Engineer: A glycine in one helix of the target, 7,8-dihydroneopterin aldolase, lies beneath a tyrosine of our 80-residue minibinder.

The target sequence is: MFVLPPWNEPEPLRCLFVRNMLLDAYIGVFEHEQGVTQRIRVNVAFGVADDVTQGVGADDLERTVSYERVVLLIRELVAQGHVALVETLAERIAQGVLADRRVRITRVRVEKLDIFDDAESVGVEIERRNPAA

The starting binder is: SSADFEGLTAEELLERLEEEAESVLVLPDVVYVYFGYNVLIVYVNGKARVVELRDAENMSEEDLQYVRDAADALEERLNQ

The two are predicted to dock like this:
């Protein structure tokens, strides 16, 4: 189960997520990985301050952080070229999500799906917090 | 327009963007400039691209063009 890490602060958070996003990416340091794509799987969860005093409010995209922007960010980062380390891609995604200062915390997992016949995946999972929070 | 950023060094450009954008994040291999939840500039691997929500109706064409010009300037200055 991929979920946000525990949040022990007094403010409640709304969790948004992109779950099991599959992409073809140029990624890896091995020679056989150069010049070809491989399948990766990306998971992102991110927490935004949830002001429950306003209830659900108006149905307005501008009120909330959009998971669509996170999907577009992931696509752009993968499209811009070869990434040597899964850690680098995970960090880029996390920091791009946190560029929106309403995001207080994020967890990012990047998995390579095609590396070993006897492992479903290998990869990295990181969590990052917005320091100005 | 491209004239908005003429003559600025990379450092001066980033300082201008820090004053105007909600955040500027400079990392070892990527730069993000976030103008608010509608628009993000991503500079990585020598290219700057604008990531925007499909439904950014409240941003004027002039403001969006300014963001595109800022992305072009960022790409030009950071690749030098």
């Amino acid at each position: 189960m991929f979920v946000l890490p525990p949040w022990n602060e007094p403010e409640p958070l709304r969790c948004l997520f992109v779950r099991n996003m599959l992409l073809d990416a140029y990624i890896g340091v091995f020679e056989h990985e150069q010049g070809v794509t491989q399948r990766i799987r990306v998971n992102v969860a991110f927490g935004v301050a949830d002001d429950v005093t306003q209830g659900v409010g108006a149905d307005d995209l501008e009120r909330t952080v959009s998971y669509e922007r996170v999907v577009l960010l992931i696509r752009e980062l993968v499209a811009q070229g070869h990434v040597a380390l899964v850690e680098t891609l995970a960090e880029r995604i996390a920091q791009g999500v946190l560029a929106d200062r309403r995001v207080r915390i994020t967890r990012v997992r990047v998995e390579k799906l095609d590396i070993f016949d006897d492992a479903e995946s290998v990869g990295v999972e990181i969590e990052r917090r917005n320091p100005a929070a | 327009s491209s004239a908005d950023f003429e003559g600025l060094t990379a450092e001066e450009l980033l300082e201008r963007l820090e004053e105007e954008a909600e955040s500027v994040l400079v990392l070892p291999d990527v730069v993000y400039v976030y103008f608010g939840y509608n628009v993000l500039i991503v500079y990585v691997n020598g290219k700057a691209r604008v990531v925007e929500l499909r439904d950014a109706e409240n941003m004027s064409e002039e403001d969006l063009q300014y963001v595109r010009d800022a992305a072009d300037a960022l790409e030009e200055r950071l690749n030098q």

How do they meet?

Analyst: The binder's strands lie across target helices, touching Leu72, Leu73, Gly96 and Ala99, with charged residues around them. All the structures and effects we discuss are computed predictions, untested by experiment.

Engineer: What does L27I do? Binder Leu27, in the first strand, rests against target Gln95.

Analyst: Predicted binding is greatly reduced, so the starting design stays. The variant has no reliable pose, which leaves no contacts to explain the loss.

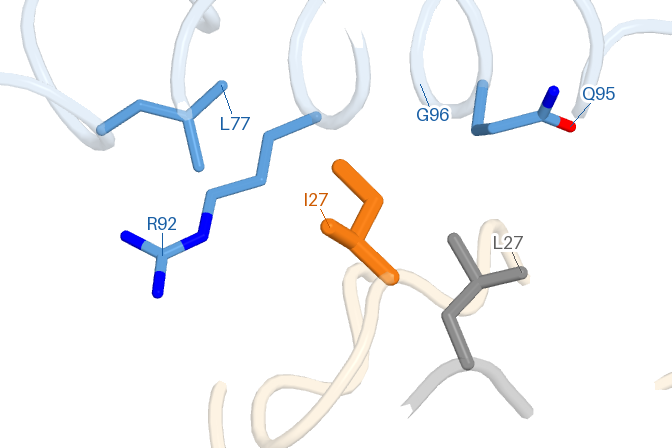
L27I laid onto the earlier pose, with the old side chain gray, the new one orange, and target Leu77, Arg92, Gln95 and Gly96 blue. Throughout, dashed lines are the polar contacts of just the one model drawn; the discussion ignores those that don't recur across predictions.

Engineer: And L53G, at a binder loop leucine that leans on target Glu68?

Analyst: Predicted affinity is much higher, and this becomes the current lead. Gly53 only grazes target Glu68 and Leu72, but binder Asn38 now meets target Ser66, and binder Arg54 gains a backbone hydrogen bond with Glu68. Removing the side chain may let the loops settle closer.

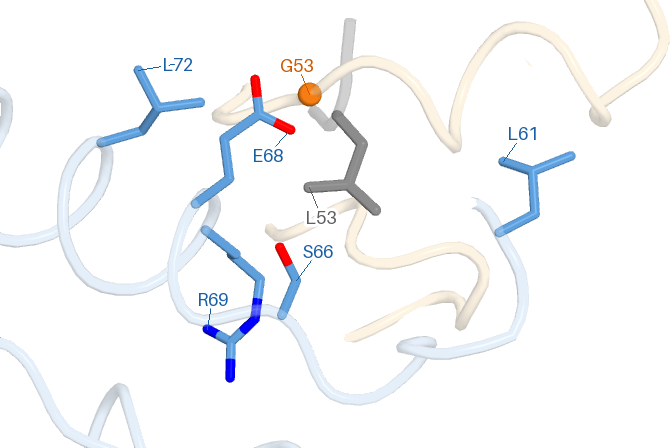
L53G with target Leu61, Ser66, Glu68, Arg69 and Leu72.

Engineer: Binder Tyr34, in the second strand, covers target Ala99 and Asp100 and hydrogen-bonds to Asp100 and Arg102. What about Y34R?

Analyst: It is predicted to weaken binding sharply and is dropped. Arg34 forms a salt bridge with Asp100 and bonds to the Ala99 backbone, but sits near positive Arg102. Binder Ser23 and Leu25 also lose packing. Repulsion and lost contact probably outweigh the new bridge.

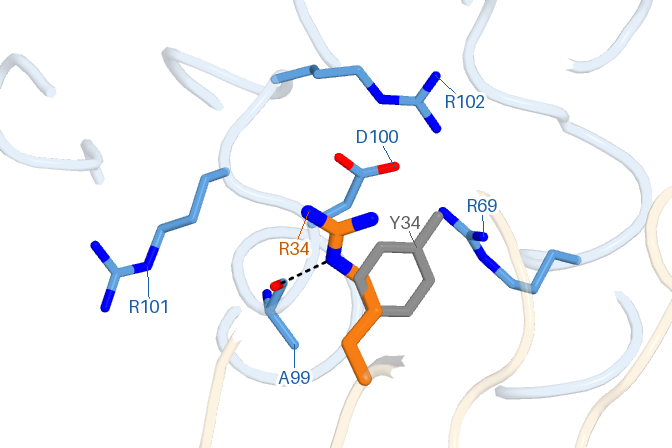
Y34R with target Arg69, Ala99, Asp100, Arg101 and Arg102.

Engineer: How does N38D fare? Binder Asn38, in a loop, bonds to the backbone of target Thr64 and touches Ser66 and Arg69.

Analyst: Predicted binding is improved, so the current lead now carries L53G and N38D. Asp38 makes a salt bridge with target Arg69, which seems to be worth the cost of lying near negative Asp100.

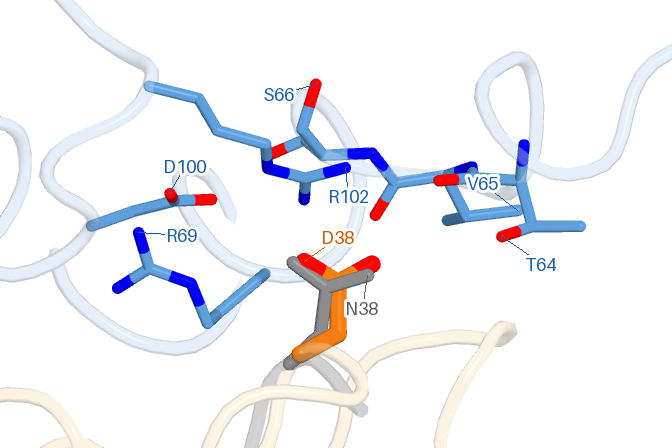
N38D with target Thr64, Ser66, Arg69 and Asp100.

Engineer: Suppose L27I goes into this lead, where binder Leu27 still touches target Gln95.

Analyst: Predicted binding is essentially unchanged, and leucine stays. Ile27 keeps the Gln95 contact, while binder Val30 gains one with target Arg92. The effect of this mutation apparently depends on the rest of the binder.

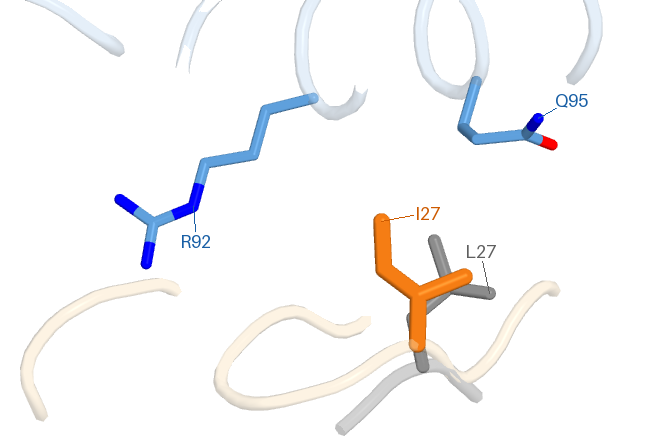
L27I with target Arg92 and Gln95.

Engineer: Take Y34L, V42H and K47D together. Binder Tyr34 contacts target Arg69, Ala99 and Asp100. In the third and fourth strands, binder Val42 skims target Leu73, Leu77 and Gln80, and binder Lys47 skims Gln80.

Analyst: Predicted affinity is far lower, and none is kept. His42 reaches target Leu73 and Glu76 and bonds to Gln80, with which Asp47 makes a backbone bond. However, Leu34 loses the Ala99 contact and the hydrogen bond to Asp100, and binder Asp38 loses its bridge to Arg69. Those losses may dominate, though no single mutation can be blamed.

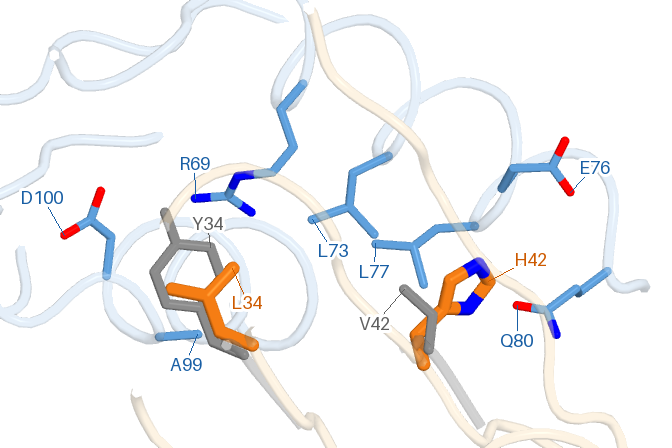
Y34L and V42H with target Arg69, Leu73, Glu76, Gln80, Ala99 and Asp100.

Engineer: What of D4E, in a binder loop with no lasting target contact?

Analyst: Predicted binding stays about level, and the current lead stands. Glu4 keeps the charge and likewise finds no steady partner.

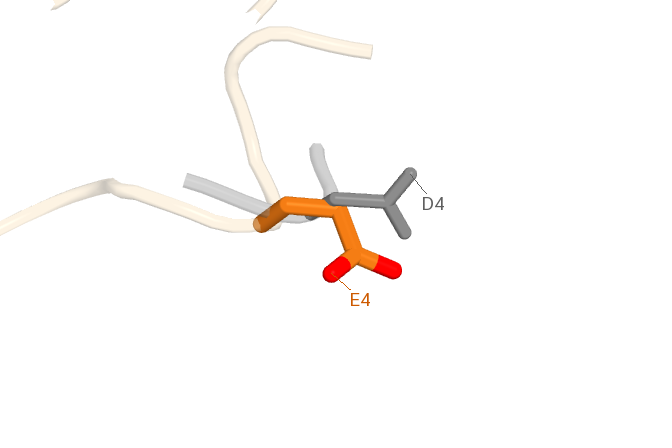
D4E, with no target residue close enough to draw.

Engineer: Binder Leu25, in the first strand, lies against target Ala99. What happens with L25G?

Analyst: Predicted binding is reduced, so this design is set aside. Gly25 hardly reaches Ala99, and binder Tyr34 loses its bond to target Asp100. Binder Glu22 gains salt bridges with target Arg69 and Arg102, but these apparently fail to compensate in this setting.

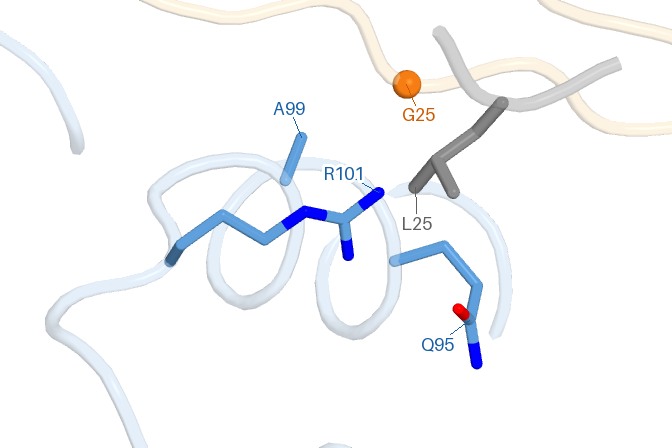
L25G with target Gln95, Ala99 and Arg101.

Engineer: And G36P? Binder Gly36, in the second strand, has no stable contact with the target.

Analyst: Predicted affinity is about the same, and the lead holds. Pro36 makes no steady contact either. Elsewhere, binder Glu22 pairs with target Arg69, and binder Tyr34 moves its hydrogen bond from target Asp100 to the Gly96 backbone. Gains and losses may cancel.

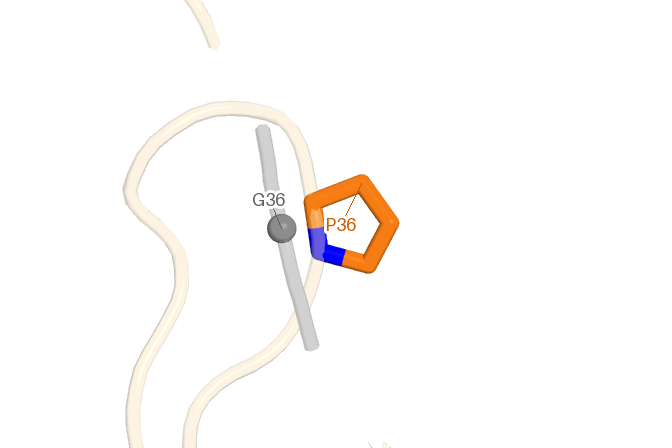
G36P, with the old binder laid onto the new pose and no target residue near enough to draw.

Engineer: Binder Ser23, in the first strand, hydrogen-bonds to the backbone of target Ala99. How about S23V?

Analyst: That is predicted to weaken binding, so serine stays. Val23 has no persistent target contact, plausibly because it lacks a hydroxyl to make that bond.

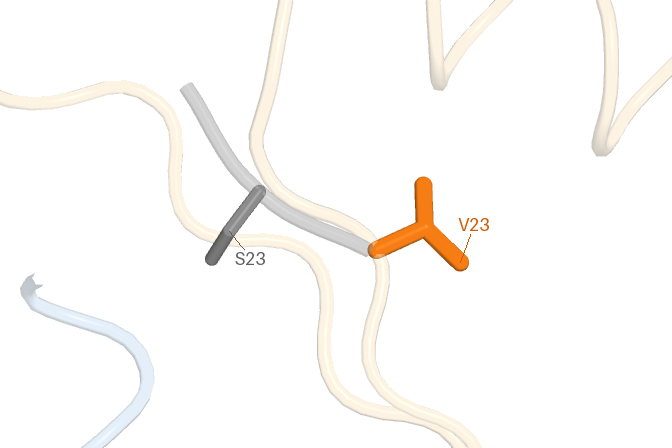
S23V, with the old binder laid onto the new pose and no target residue within drawing range.

Engineer: What does Y66F do in the binder's second helix, where the tyrosine has no steady target partner?

Analyst: It leaves predicted binding much as it was and is not adopted. Phe66 also stays off the interface, so the hydroxyl probably matters little there.

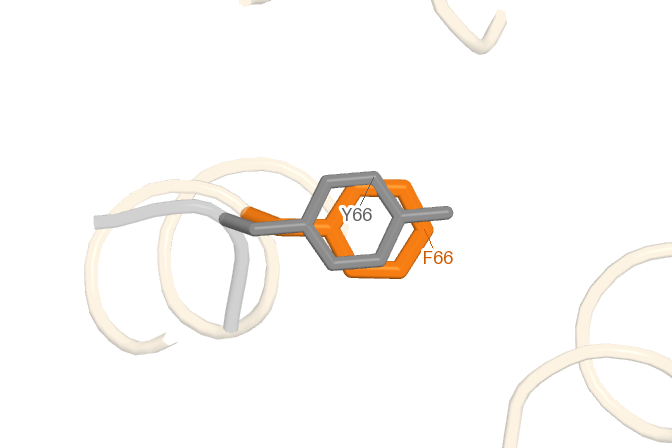
Y66F, with no target residue near enough to show.

Engineer: Consider L25F, Y32F and Y34F together. Binder Leu25 touches target Ala99, and binder Tyr34 bonds to target Asp100. Binder Tyr32, in the second strand, covers target Leu73, Gln95 and Gly96 and bonds to the Arg92 backbone.

Analyst: Predicted binding is strongly reduced, and the design is discarded. Phe25 touches target Gln95 and Ala99, Phe32 touches Leu77 and Gly96, and Phe34 touches Arg69 and Ala99. Both tyrosine hydrogen bonds are gone, which is a likely cause, but this design cannot separate the three mutations.

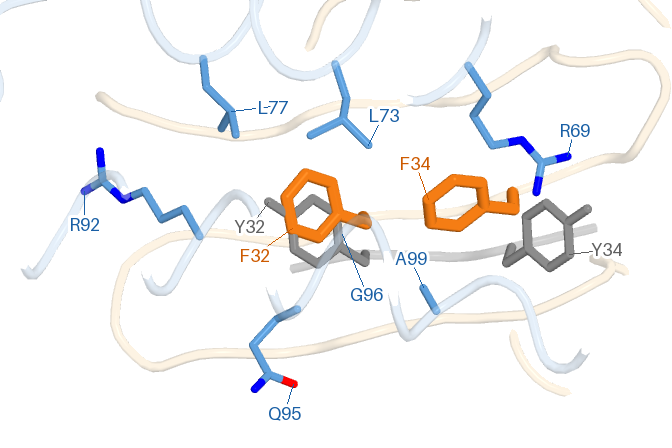
Y32F and Y34F with target Arg69, Leu73, Leu77, Arg92, Gln95, Gly96 and Ala99.

Engineer: Binder Gly53 just brushes target Glu68 and Arg69. What about G53R?

Analyst: Predicted affinity is much lower, so glycine remains. Arg53 bonds to the backbone of target Leu61 and lies against Leu61, Ser66 and Glu68. Despite their contacts, both arginine and leucine fare worse than glycine, suggesting that this loop needs either little bulk or glycine's backbone freedom.

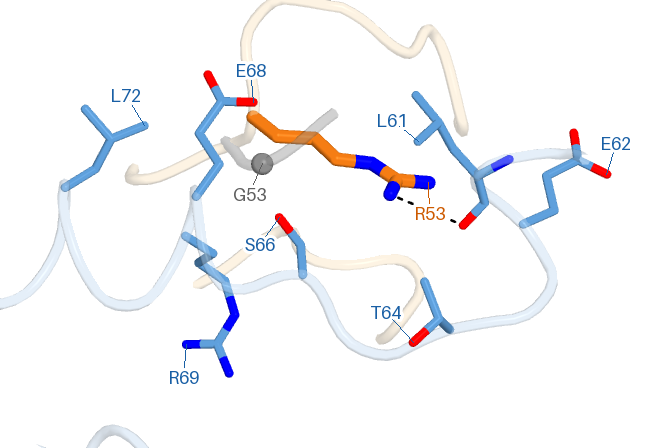
G53R with target Leu61, Ser66, Glu68 and Arg69.

Engineer: And E52Q, where the binder's fourth strand lightly touches target Leu72?

Analyst: Predicted binding is effectively unchanged, as is the lead. Gln52 has the same glancing contact, so charge here seems unimportant.

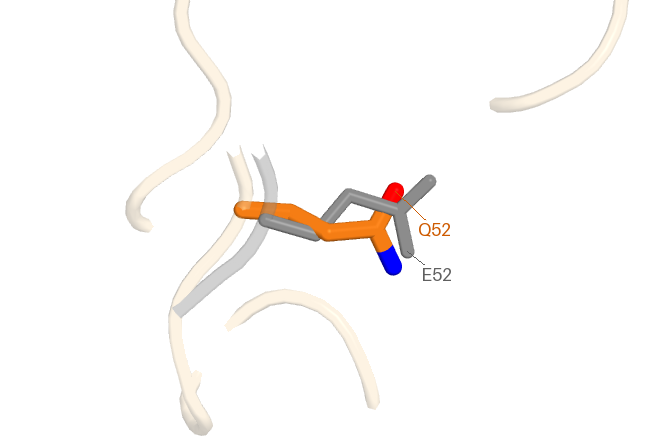
E52Q, with no target residue close enough to appear.

Engineer: Binder Arg54, in a loop, has a salt bridge and a backbone hydrogen bond with target Glu68. What follows from R54L?

Analyst: Predicted affinity hardly moves, and arginine is retained. Leu54 gives up the bridge but keeps the backbone bond, which suggests the bridge is dispensable.

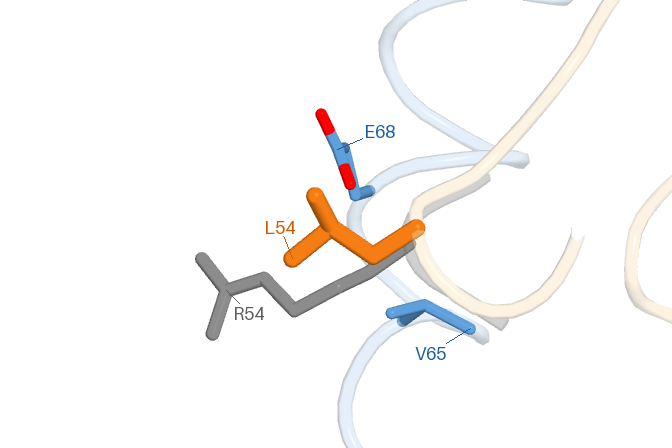
R54L with target Val65 and Glu68.

Engineer: What about Y34F alone? Binder Tyr34 rests on target Arg69, Ala99 and Asp100, hydrogen-bonding to Asp100.

Analyst: Predicted binding is reduced, and tyrosine stays. Phe34 keeps Arg69 and Ala99 but loses Asp100 altogether. Only the hydroxyl has been removed, so its hydrogen bonding probably helps.

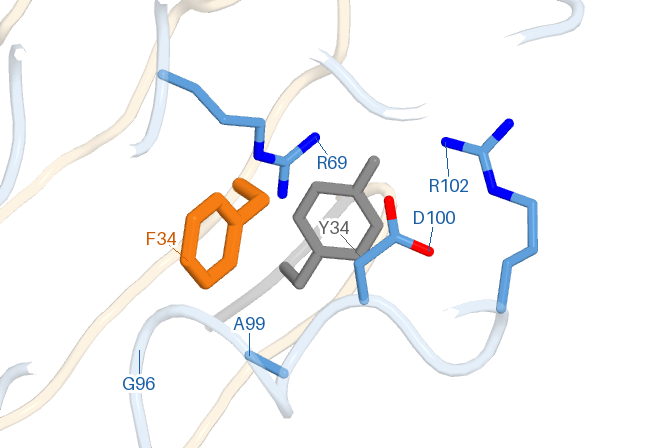
Y34F with target Arg69, Gly96, Ala99, Asp100 and Arg102.

Engineer: How do L25G, L27I and G36P behave together? Binder Leu25 touches target Ala99, binder Leu27 touches target Gln95, and binder Gly36 has no steady partner.

Analyst: The combination is predicted to strengthen binding and becomes the current lead. The pose shifts: Ile27 meets target Arg92 and Gln95, Gly25 only skims Ala99, and Pro36 still lacks a steady contact. Binder Glu22 bridges to target Arg69, while binder Val30 and Tyr32 gain packing against target Arg92 and Ala99 respectively. Binder Asp29 loses its bridge to Arg92, and binder Tyr34 its bond to target Asp100. None of these mutations helps alone, so they may cooperate to seat the strands differently.

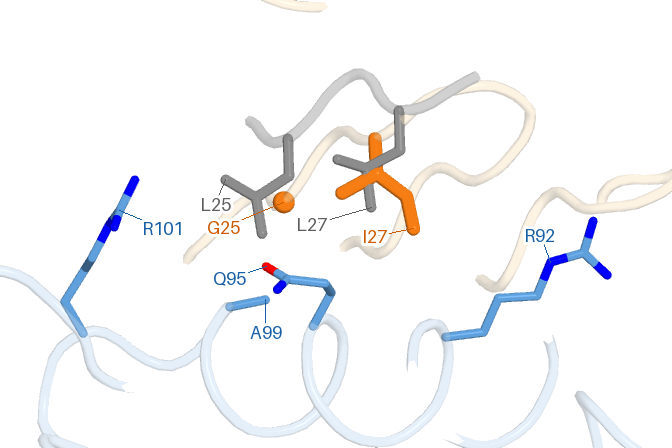
L27I and L25G with target Arg92, Gln95, Ala99 and Arg101.

Engineer: Which design is best overall?

Analyst: That one, carrying L25G, L27I, G36P, N38D and L53G. Its predicted binding is greatly improved over the start, and its interface is modelled with confidence.

Its sequence is: SSADFEGLTAEELLERLEEEAESVGVIPDVVYVYFPYDVLIVYVNGKARVVEGRDAENMSEEDLQYVRDAADALEERLNQ

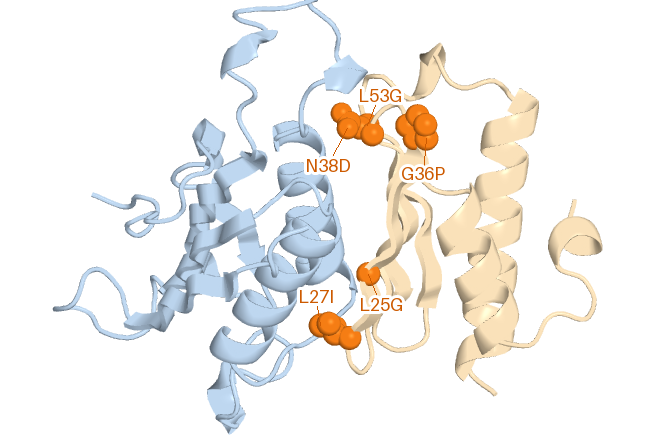
The whole final complex, with the target pale blue, the binder pale orange, and side chains that differ from the start as orange spheres.

Engineer: So what does this target want from a binder?

Analyst: The predictions favor a sheet with tyrosines at binder positions 32 and 34, covering the target around Gly96 and Ala99 and bonding to the backbones of Arg92 and Gly96. The case for Tyr34 is firmer, since Tyr32 is never changed alone. Binder Leu40, Val42, Val44 and Val51 cover the target helix from Leu72 to Gln80, and binder Arg49 pairs with target Glu76.

They also favor serine at binder position 23, glycine at 53 and an acidic side chain near target Arg69. Binder Asp38 supplies that charge at first, while in the final pose binder Glu22 does, and Asp38 bonds to target Ser66. Binder Gly25, Ile27 and Pro36 are favored as a set. The changes to avoid are bulk at 53, replacing Tyr34 or Ser23 with residues lacking a hydroxyl, and trimming Leu25 to glycine on its own.